The binder covers a patch on a bacterial nucleotidyltransferase domain-containing protein, where a helix displays methionine and isoleucine among charged side chains, beside a strand and nearby loops. The binder, an 82-residue minibinder, meets it with two helices.

Target sequence: MDQREAIIIAQQYVDLVNQIYPVKQAFLFGSFAKGNSHLDSDIDIALVLDRSEDIMEKQIAMMKLRRNIDLRIEPHPFIVQDFQSSNPVAHEIMKYGIEIGKVAA

Starting binder: MRELSREERRDKRQIVRLFRRKLRELIEALDRGRVSIRAAREYHEKIKRYMRKHLGPLDPEVYERVLREMDRKFREAVRRRR

This is the structural model for those sequences.
């Protein structure tokens, strides 16, 4: 599977999650975004949510939702206040990840 | 014990990675003084409840093994803080 296919899968997944949990932003990141994926690679998807009590419950629910799309998906939810450029992890995702929900240029 | 489907096996791997990551983040916060011992214990118990609910049914043997590992690592972190 190449990066193009991973983006299509990620878009389908983000659309599904957004029907249940409003998603502010989403990114494909990790090996598929870097172009160094292999057969056992997960499709790492960051999902930025407005608020989250019980982010852990939502992450588990999001994992179950992947069954409708692709089993390689690994969802990574963030709350908006943690997904800021002052957070090094969020900064790296925003800088090097591929935003889902926009036409890729 | 029934065999896990391919879907369930991948779920198991991702769930184990999730809970190990949550514990590592908790321990890091505890080591750096960003959370009290009391608050860390409450969160550790929350992690264990979710792990029992979602990993226990998938693979009880793996659940028990990961639970023991997590309890040991958490106790060690509390000792370092004291």
């Amino acid at each position: 599977m190449d990066q193009r296919e991973a983006i299509i899968i990620a878009q389908q997944y983000v659309d599904l999650v957004n029907q249940i949990y409003p998603v502010k932003q989403a990114f494909l990141f990790g090996s598929f975004a870097k172009g160094n994926s292999h057969l056992d690679s997960d499709i790492d998807i960051a999902l930025v949510l407005d608020r989250s009590e019980d982010i852990m419950e939502k992450q588990i629910a999001m994992m179950k939702l992947r069954r409708n799309i692709d089993l390689r998906i690994e969802p990574h939810p963030f709350i908006v206040q943690d997904f800021q450029s002052s957070n090094p992890v969020a900064h790296e995702i925003m800088k090097y990840g591929i935003e889902i929900g926009k036409v890729a240029a | 014990m029934r065999e896990l489907s391919r879907e369930e096996r991948r779920d198991k791997r991702q769930i184990v990675r999730l809970f190990r990551r949550k514990l590592r983040e908790l321990i890091e916060a505890l080591d750096r003084g960003r959370v009290s011992i009391r608050a860390a214990r409450e969160y550790h118990e929350k992690i264990k409840r979710y792990m029992r609910k979602h990993l226990g049914p998938l693979d009880p043997e793996v659940y028990e093994r990961v639970l023991r590992e997590m309890d040991r690592k958490f106790r060690e972190a509390v000792r370092r803080r004291r």

All structures and binding effects here are predictions, not measurements, and may be mistaken. Each trial makes substitutions in the best binder so far, called the reference.

## Trial 1: position 6

Q: Binder R6, in the first helix, has no steady contact with the target. What does R to E at position 6 do?

A: The prediction is about level, and the reference stays. E6 also finds no lasting partner, which probably explains why reversing the charge matters little.

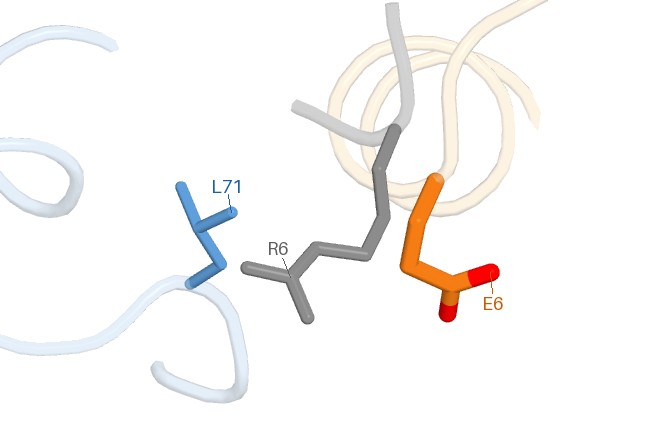
R to E at position 6 near target L71, with the old side chain gray, the new one orange and target residues blue. Each close-up shows one of several predicted models, with close polar atoms joined by dashes; the text goes by what most predictions agree on, which may be fewer bonds.

## Trial 2: positions 6 and 22

Q: Further along that helix, binder K22 grazes target M56 and Q59. What follows from K to H at position 22, with R to Q at the unengaged position 6?

A: The modelled interaction hardly changes, so neither is kept. H22 rests against target M56 and Q6 stays free, while binder Y50 loses target I60, perhaps offsetting any gain.

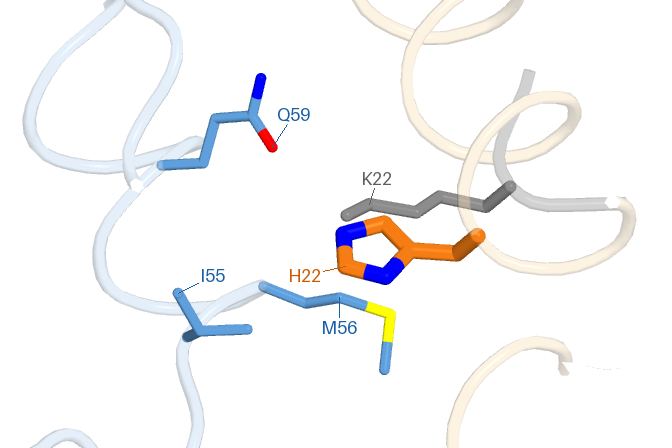
K to H at position 22, with target I55, M56 and Q59.

## Trial 3: positions 15 and 18

Q: In the first helix, binder I15 lies against target M63, and binder L18 against target Q59. How do I to L at position 15 and L to M at position 18 fare?

A: The pair comes out ahead in the prediction and enters the reference. L15 keeps target M63, while M18 touches both Q59 and I60. Flexible methionine may fit this greasy surface better, though the two substitutions cannot be judged separately.

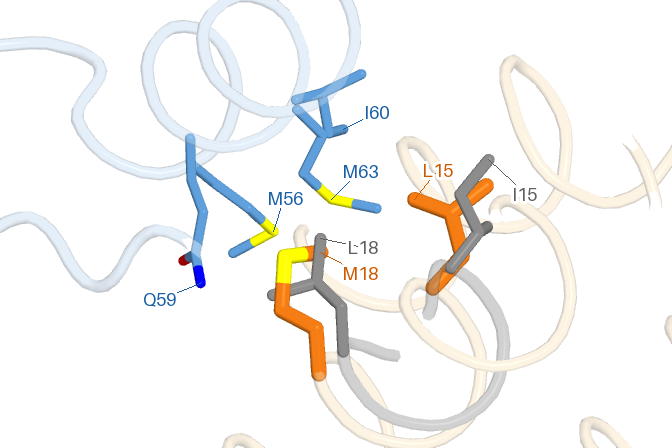
L to M at position 18 and I to L at position 15, with target M56, Q59, I60 and M63.

## Trial 4: position 54

Q: Binder H54, in the second helix, hydrogen-bonds to target E57 and leans on I60. What about H to R at position 54?

A: The modelled interaction gets weaker, and histidine stays. R54 still reaches target I60, but loses the hydrogen bond and brings positive charge near target K64, a likely source of repulsion.

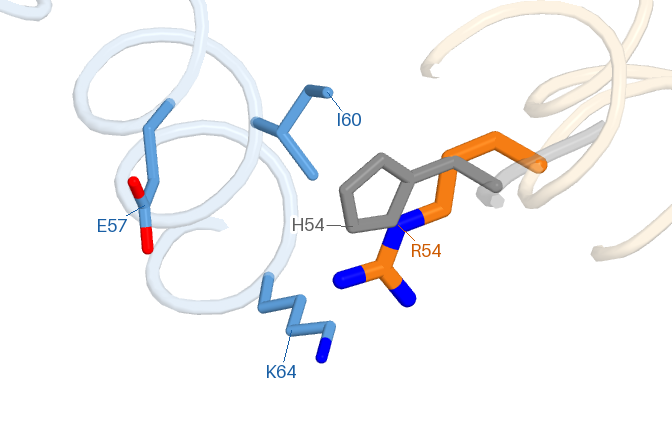
H to R at position 54, with target E57, I60 and K64.

## Trial 5: position 10

Q: Binder R10, in the first helix, forms a salt bridge with target D42 and touches L71 and R72. What happens with R to A at position 10?

A: Alanine comes out ahead in the prediction and is carried forward. It keeps target L71, its backbone hydrogen-bonds to target R66, and binder D11 gains contact with target M63. A small side chain may let the helix settle closer, outweighing the lost salt bridge.

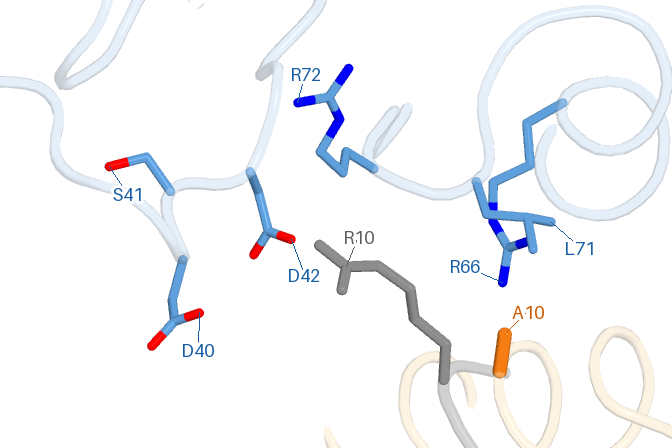
R to A at position 10, with target D40, S41, D42, R66, L71 and R72.

## Trial 6: position 3

Q: Binder E3 sits in a loop, with no regular target partner. Does E to P at position 3 matter?

A: The prediction barely moves, leaving the reference as it is. Proline restricts the backbone, but apparently too far from the interface to count.

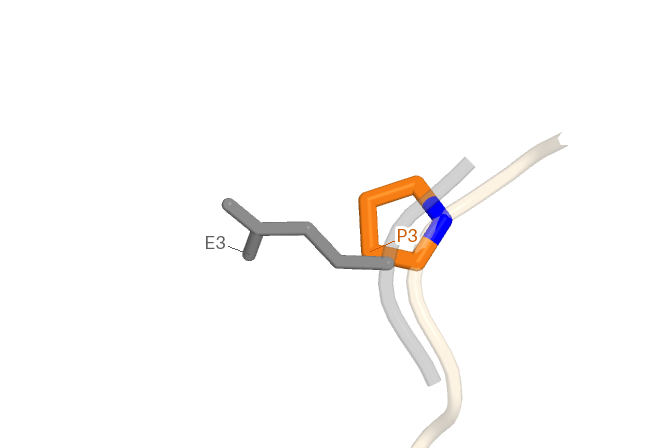
E to P at position 3, with no target residue close enough to draw.

## Trial 7: position 54

Q: In the current reference, binder H54 touches target I60. What does H to Y at position 54 bring?

A: The two designs are roughly tied in the prediction, and H54 remains. Y54 lies against target E57 and I60 and hydrogen-bonds to E57. Either polar ring seems to suit this spot.

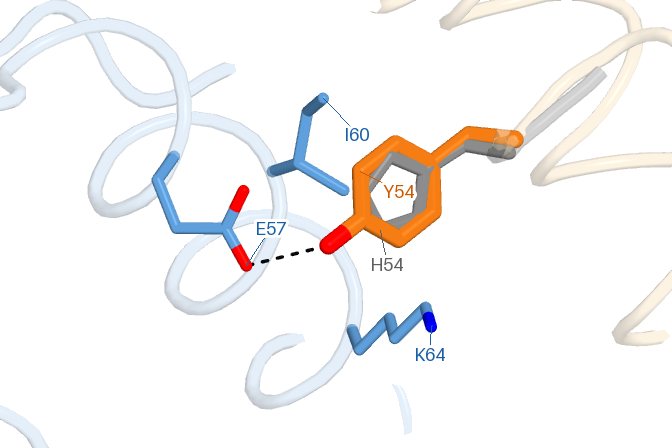
H to Y at position 54, with target E57, I60 and K64.

## Trial 8: positions 10 and 21

Q: Binder A10 contacts target R66 and L71, while binder R21, on the same helix, pairs with target E74. What comes of A to L at position 10 and R to Y at position 21?

A: The modelled interaction gets much weaker, and both are dropped. L10 keeps target L71 but loses the backbone bond to R66, and Y21 has no steady partner. Added bulk, the broken salt bridge or both could be responsible.

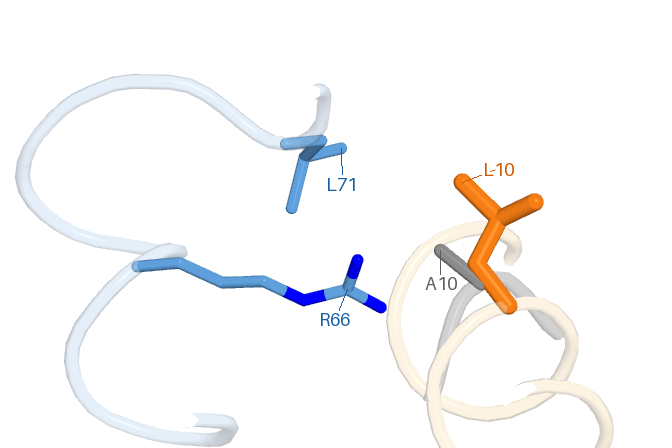
A to L at position 10, with target R66 and L71.

## Trial 9: position 15

Q: Binder L15 now nestles against target I60 and M63. How does L to Q at position 15 turn out?

A: It falls far behind in the prediction, so leucine stays. Q15 only brushes those residues, and binder A10 and D11 lose their packing against the target. A polar amide is probably a poor match for this hydrophobic patch.

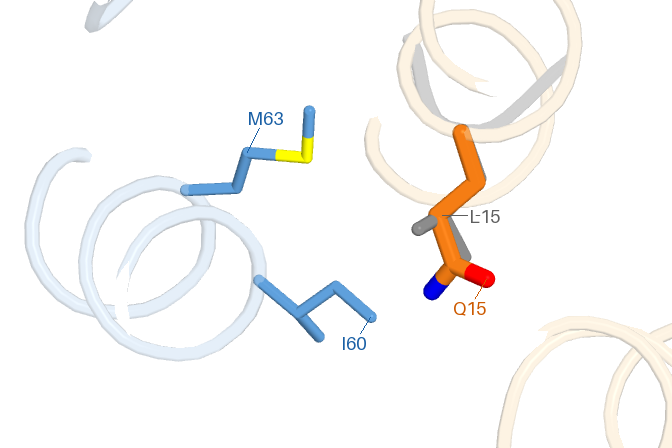
L to Q at position 15, with target I60 and M63.

## Trial 10: positions 14, 22 and 50

Q: Binder Q14 touches target M63 and E74 and hydrogen-bonds to R66 and the I73 backbone. Binder K22 meets target M56 and Q59, and binder Y50, in the second helix, meets target D54, M56, E57 and I60. What results from Q to H at position 14, K to Y at position 22 and Y to K at position 50?

A: The modelled interaction gets stronger, and all three join the reference. H14 hydrogen-bonds to target Q59 and E74 and rests on M63 and P75. Y22 covers target I55 and M56, keeping a hydrogen bond to Q59. K50 forms salt bridges with target D54 and E57, as binder R13 now does with target D42 and E74. Ring packing and matched charges may both help, but no single substitution can be credited.

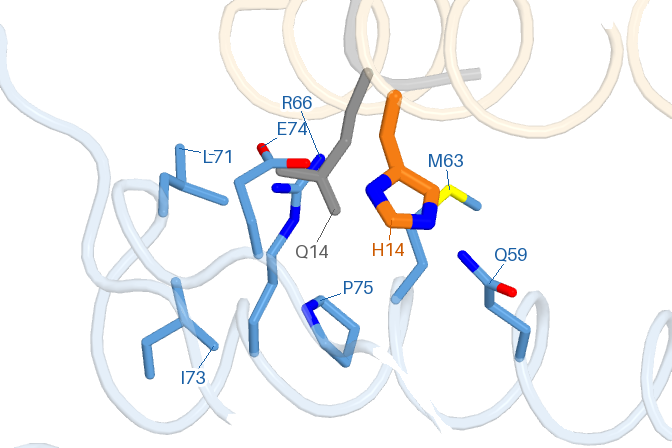
Q to H at position 14, with target Q59, M63, R66, L71, I73, E74 and P75.

## Trial 11: positions 14, 43 and 54

Q: Binder H14 bonds to target Q59 and E74. In the second helix, binder Y43 touches target M56, and binder H54 touches target E57 and I60. What do H to Q at position 14, Y to K at position 43 and H to Y at position 54 do together?

A: This design comes out behind in the prediction and is set aside. Q14 gives up histidine's hydrogen bonds for one to the target I73 backbone, K43 leaves target M56, and binder R13 loses its salt bridges. Y54 keeps its partners and made little difference alone, so suspicion falls on the other two.

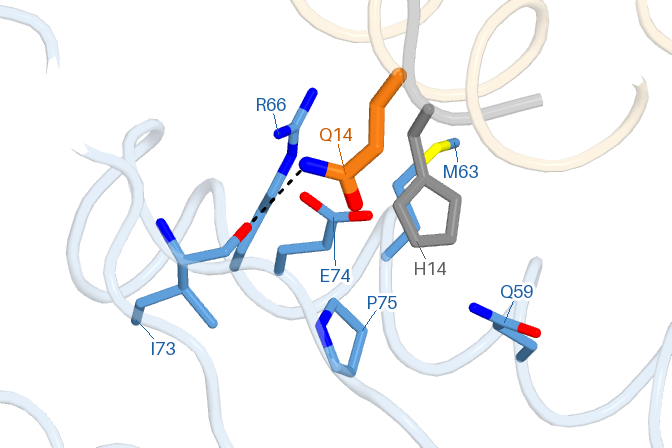
H to Q at position 14, with target Q59, M63, R66, I73, E74 and P75.

## Trial 12: positions 21 and 54

Q: Binder R21 now hydrogen-bonds to target Q59, and binder H54 to target E57. What is the effect of R to Q at position 21 with H to Y at position 54?

A: The modelled interaction holds about steady, and the reference stands. Y54 retains target E57 and I60, while Q21 loses contact, suggesting that arginine's bond to Q59 adds little.

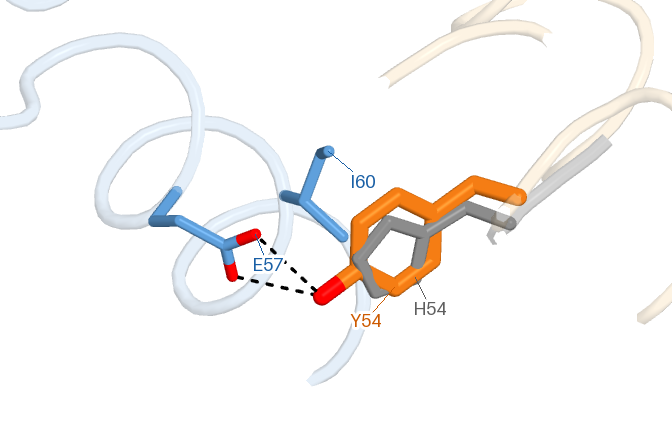
H to Y at position 54, with target E57 and I60.

## Trial 13: positions 11 and 14

Q: Binder D11, in the first helix, touches target M63 and forms salt bridges with R66 and R67. Binder H14 bonds to target Q59 and E74. How do D to E at position 11 and H to F at position 14 perform?

A: They land far behind in the prediction and are discarded. The longer E11 keeps only target R67. F14 occupies histidine's site but cannot make its hydrogen bonds, and binder A10 loses its bond to target R66. Either substitution could be upsetting a precise polar network.

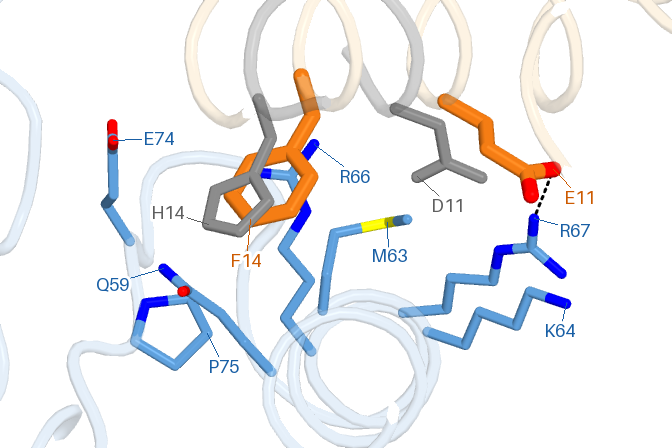
H to F at position 14 and D to E at position 11, with target Q59, M63, K64, R66, R67, E74 and P75.

## Trial 14: position 46

Q: Binder K46, in the second helix, lies against target M56. What about K to A at position 46?

A: The prediction shows little difference, and K46 stays. A46 scarcely reaches target M56, but other binder side chains surround that methionine and may suffice.

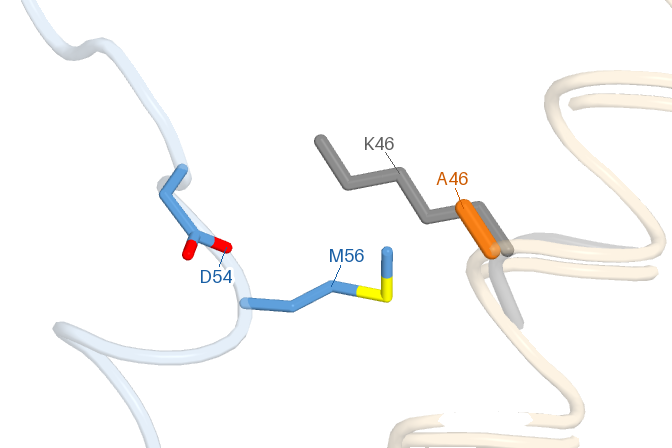
K to A at position 46, with target D54 and M56.

## Trial 15: positions 6 and 11

Q: Binder R6 now touches target L71, and binder D11 pairs with target R66 and R67. What follows from R to E at position 6 and D to Y at position 11?

A: The modelled interaction gets far weaker, so neither is adopted. The binder docks differently, with E6 free and Y11 against target M56 and Q59. Losing aspartate's salt bridges is the likelier cause, since E6 alone was tolerated in an earlier reference.

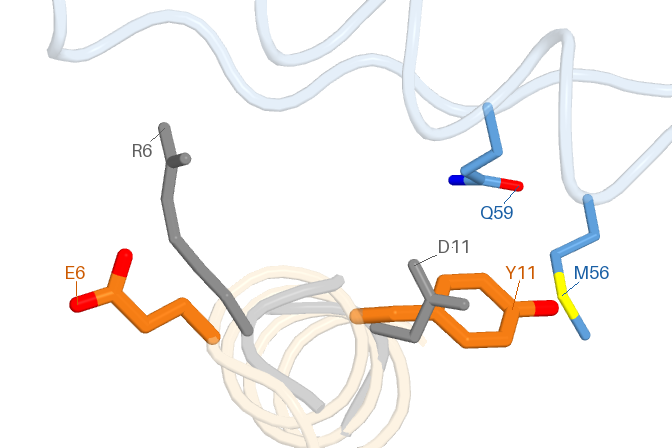
D to Y at position 11 and R to E at position 6, with target M56 and Q59 and the old binder laid onto the new pose.

## Trial 16: positions 7, 11 and 54

Q: Binder E7, in the first helix, rests on target R67 and L71. Binder D11 pairs with target R66 and R67, and binder H54 meets target E57 and I60. What happens with E to D at position 7, D to N at position 11 and H to F at position 54?

A: The design comes out far behind in the prediction and is not kept. In a changed pose, D7 pairs with target K64, N11 touches I60, and F54 meets I55 and M56. Removing the charge at position 11 may release an anchor, though the other substitutions could contribute.

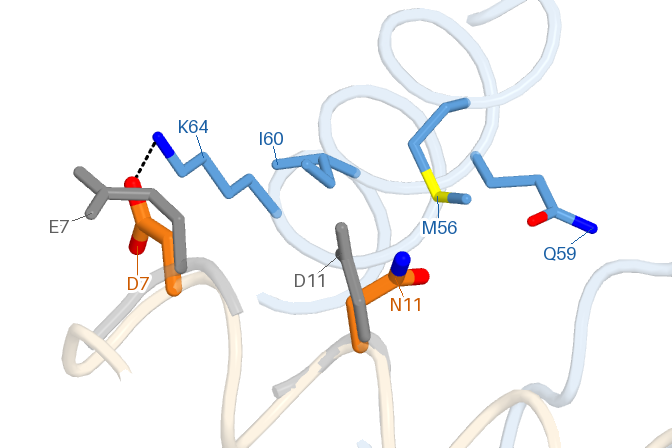
D to N at position 11 and E to D at position 7, with target M56, Q59, I60 and K64 and the old binder laid onto the new pose.

## The resulting binder

The best design is the reference from trial 10, carrying A10, H14, L15, M18, Y22 and K50. It comes out far ahead of the start in the prediction, with a confidently modelled interface.

Final binder: MRELSREERADKRHLVRMFRRYLRELIEALDRGRVSIRAAREYHEKIKRKMRKHLGPLDPEVYERVLREMDRKFREAVRRRR

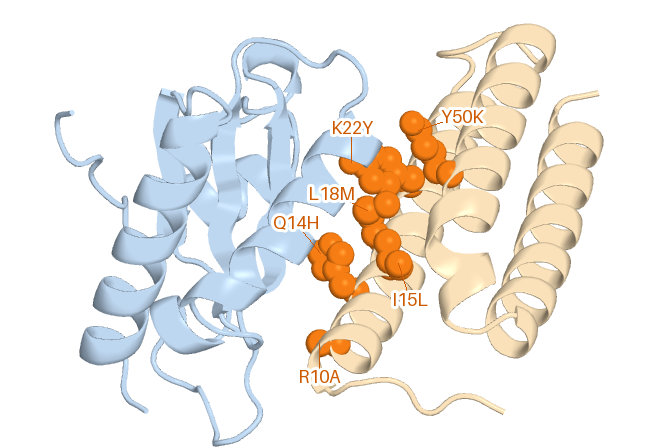
The final complex, with the target pale blue, the binder pale orange and side chains that differ from the start as orange spheres.

The predictions favor hydrophobic cover for target M56, I60 and M63, supplied by binder L15, M18, Y22, Y43 and I47. Position 15 has the clearest need for a nonpolar side chain. Beside this core, they favor small alanine at position 10, aspartate at 11 facing target R66 and R67, and histidine at 14 bonding to target Q59 and E74. Positive binder residues R13 and K50 complement the target's acidic edges, and position 54 accepts histidine or tyrosine. The support for positions 11, 14, 18, 22, 43 and 50 comes only from combined substitutions, and positions 3, 6 and 46 appear tolerant.

The predictions argue against glutamine at position 15, arginine at 54 near target K64 and, less certainly, bulk at 10 or any replacement of binder D11 or H14.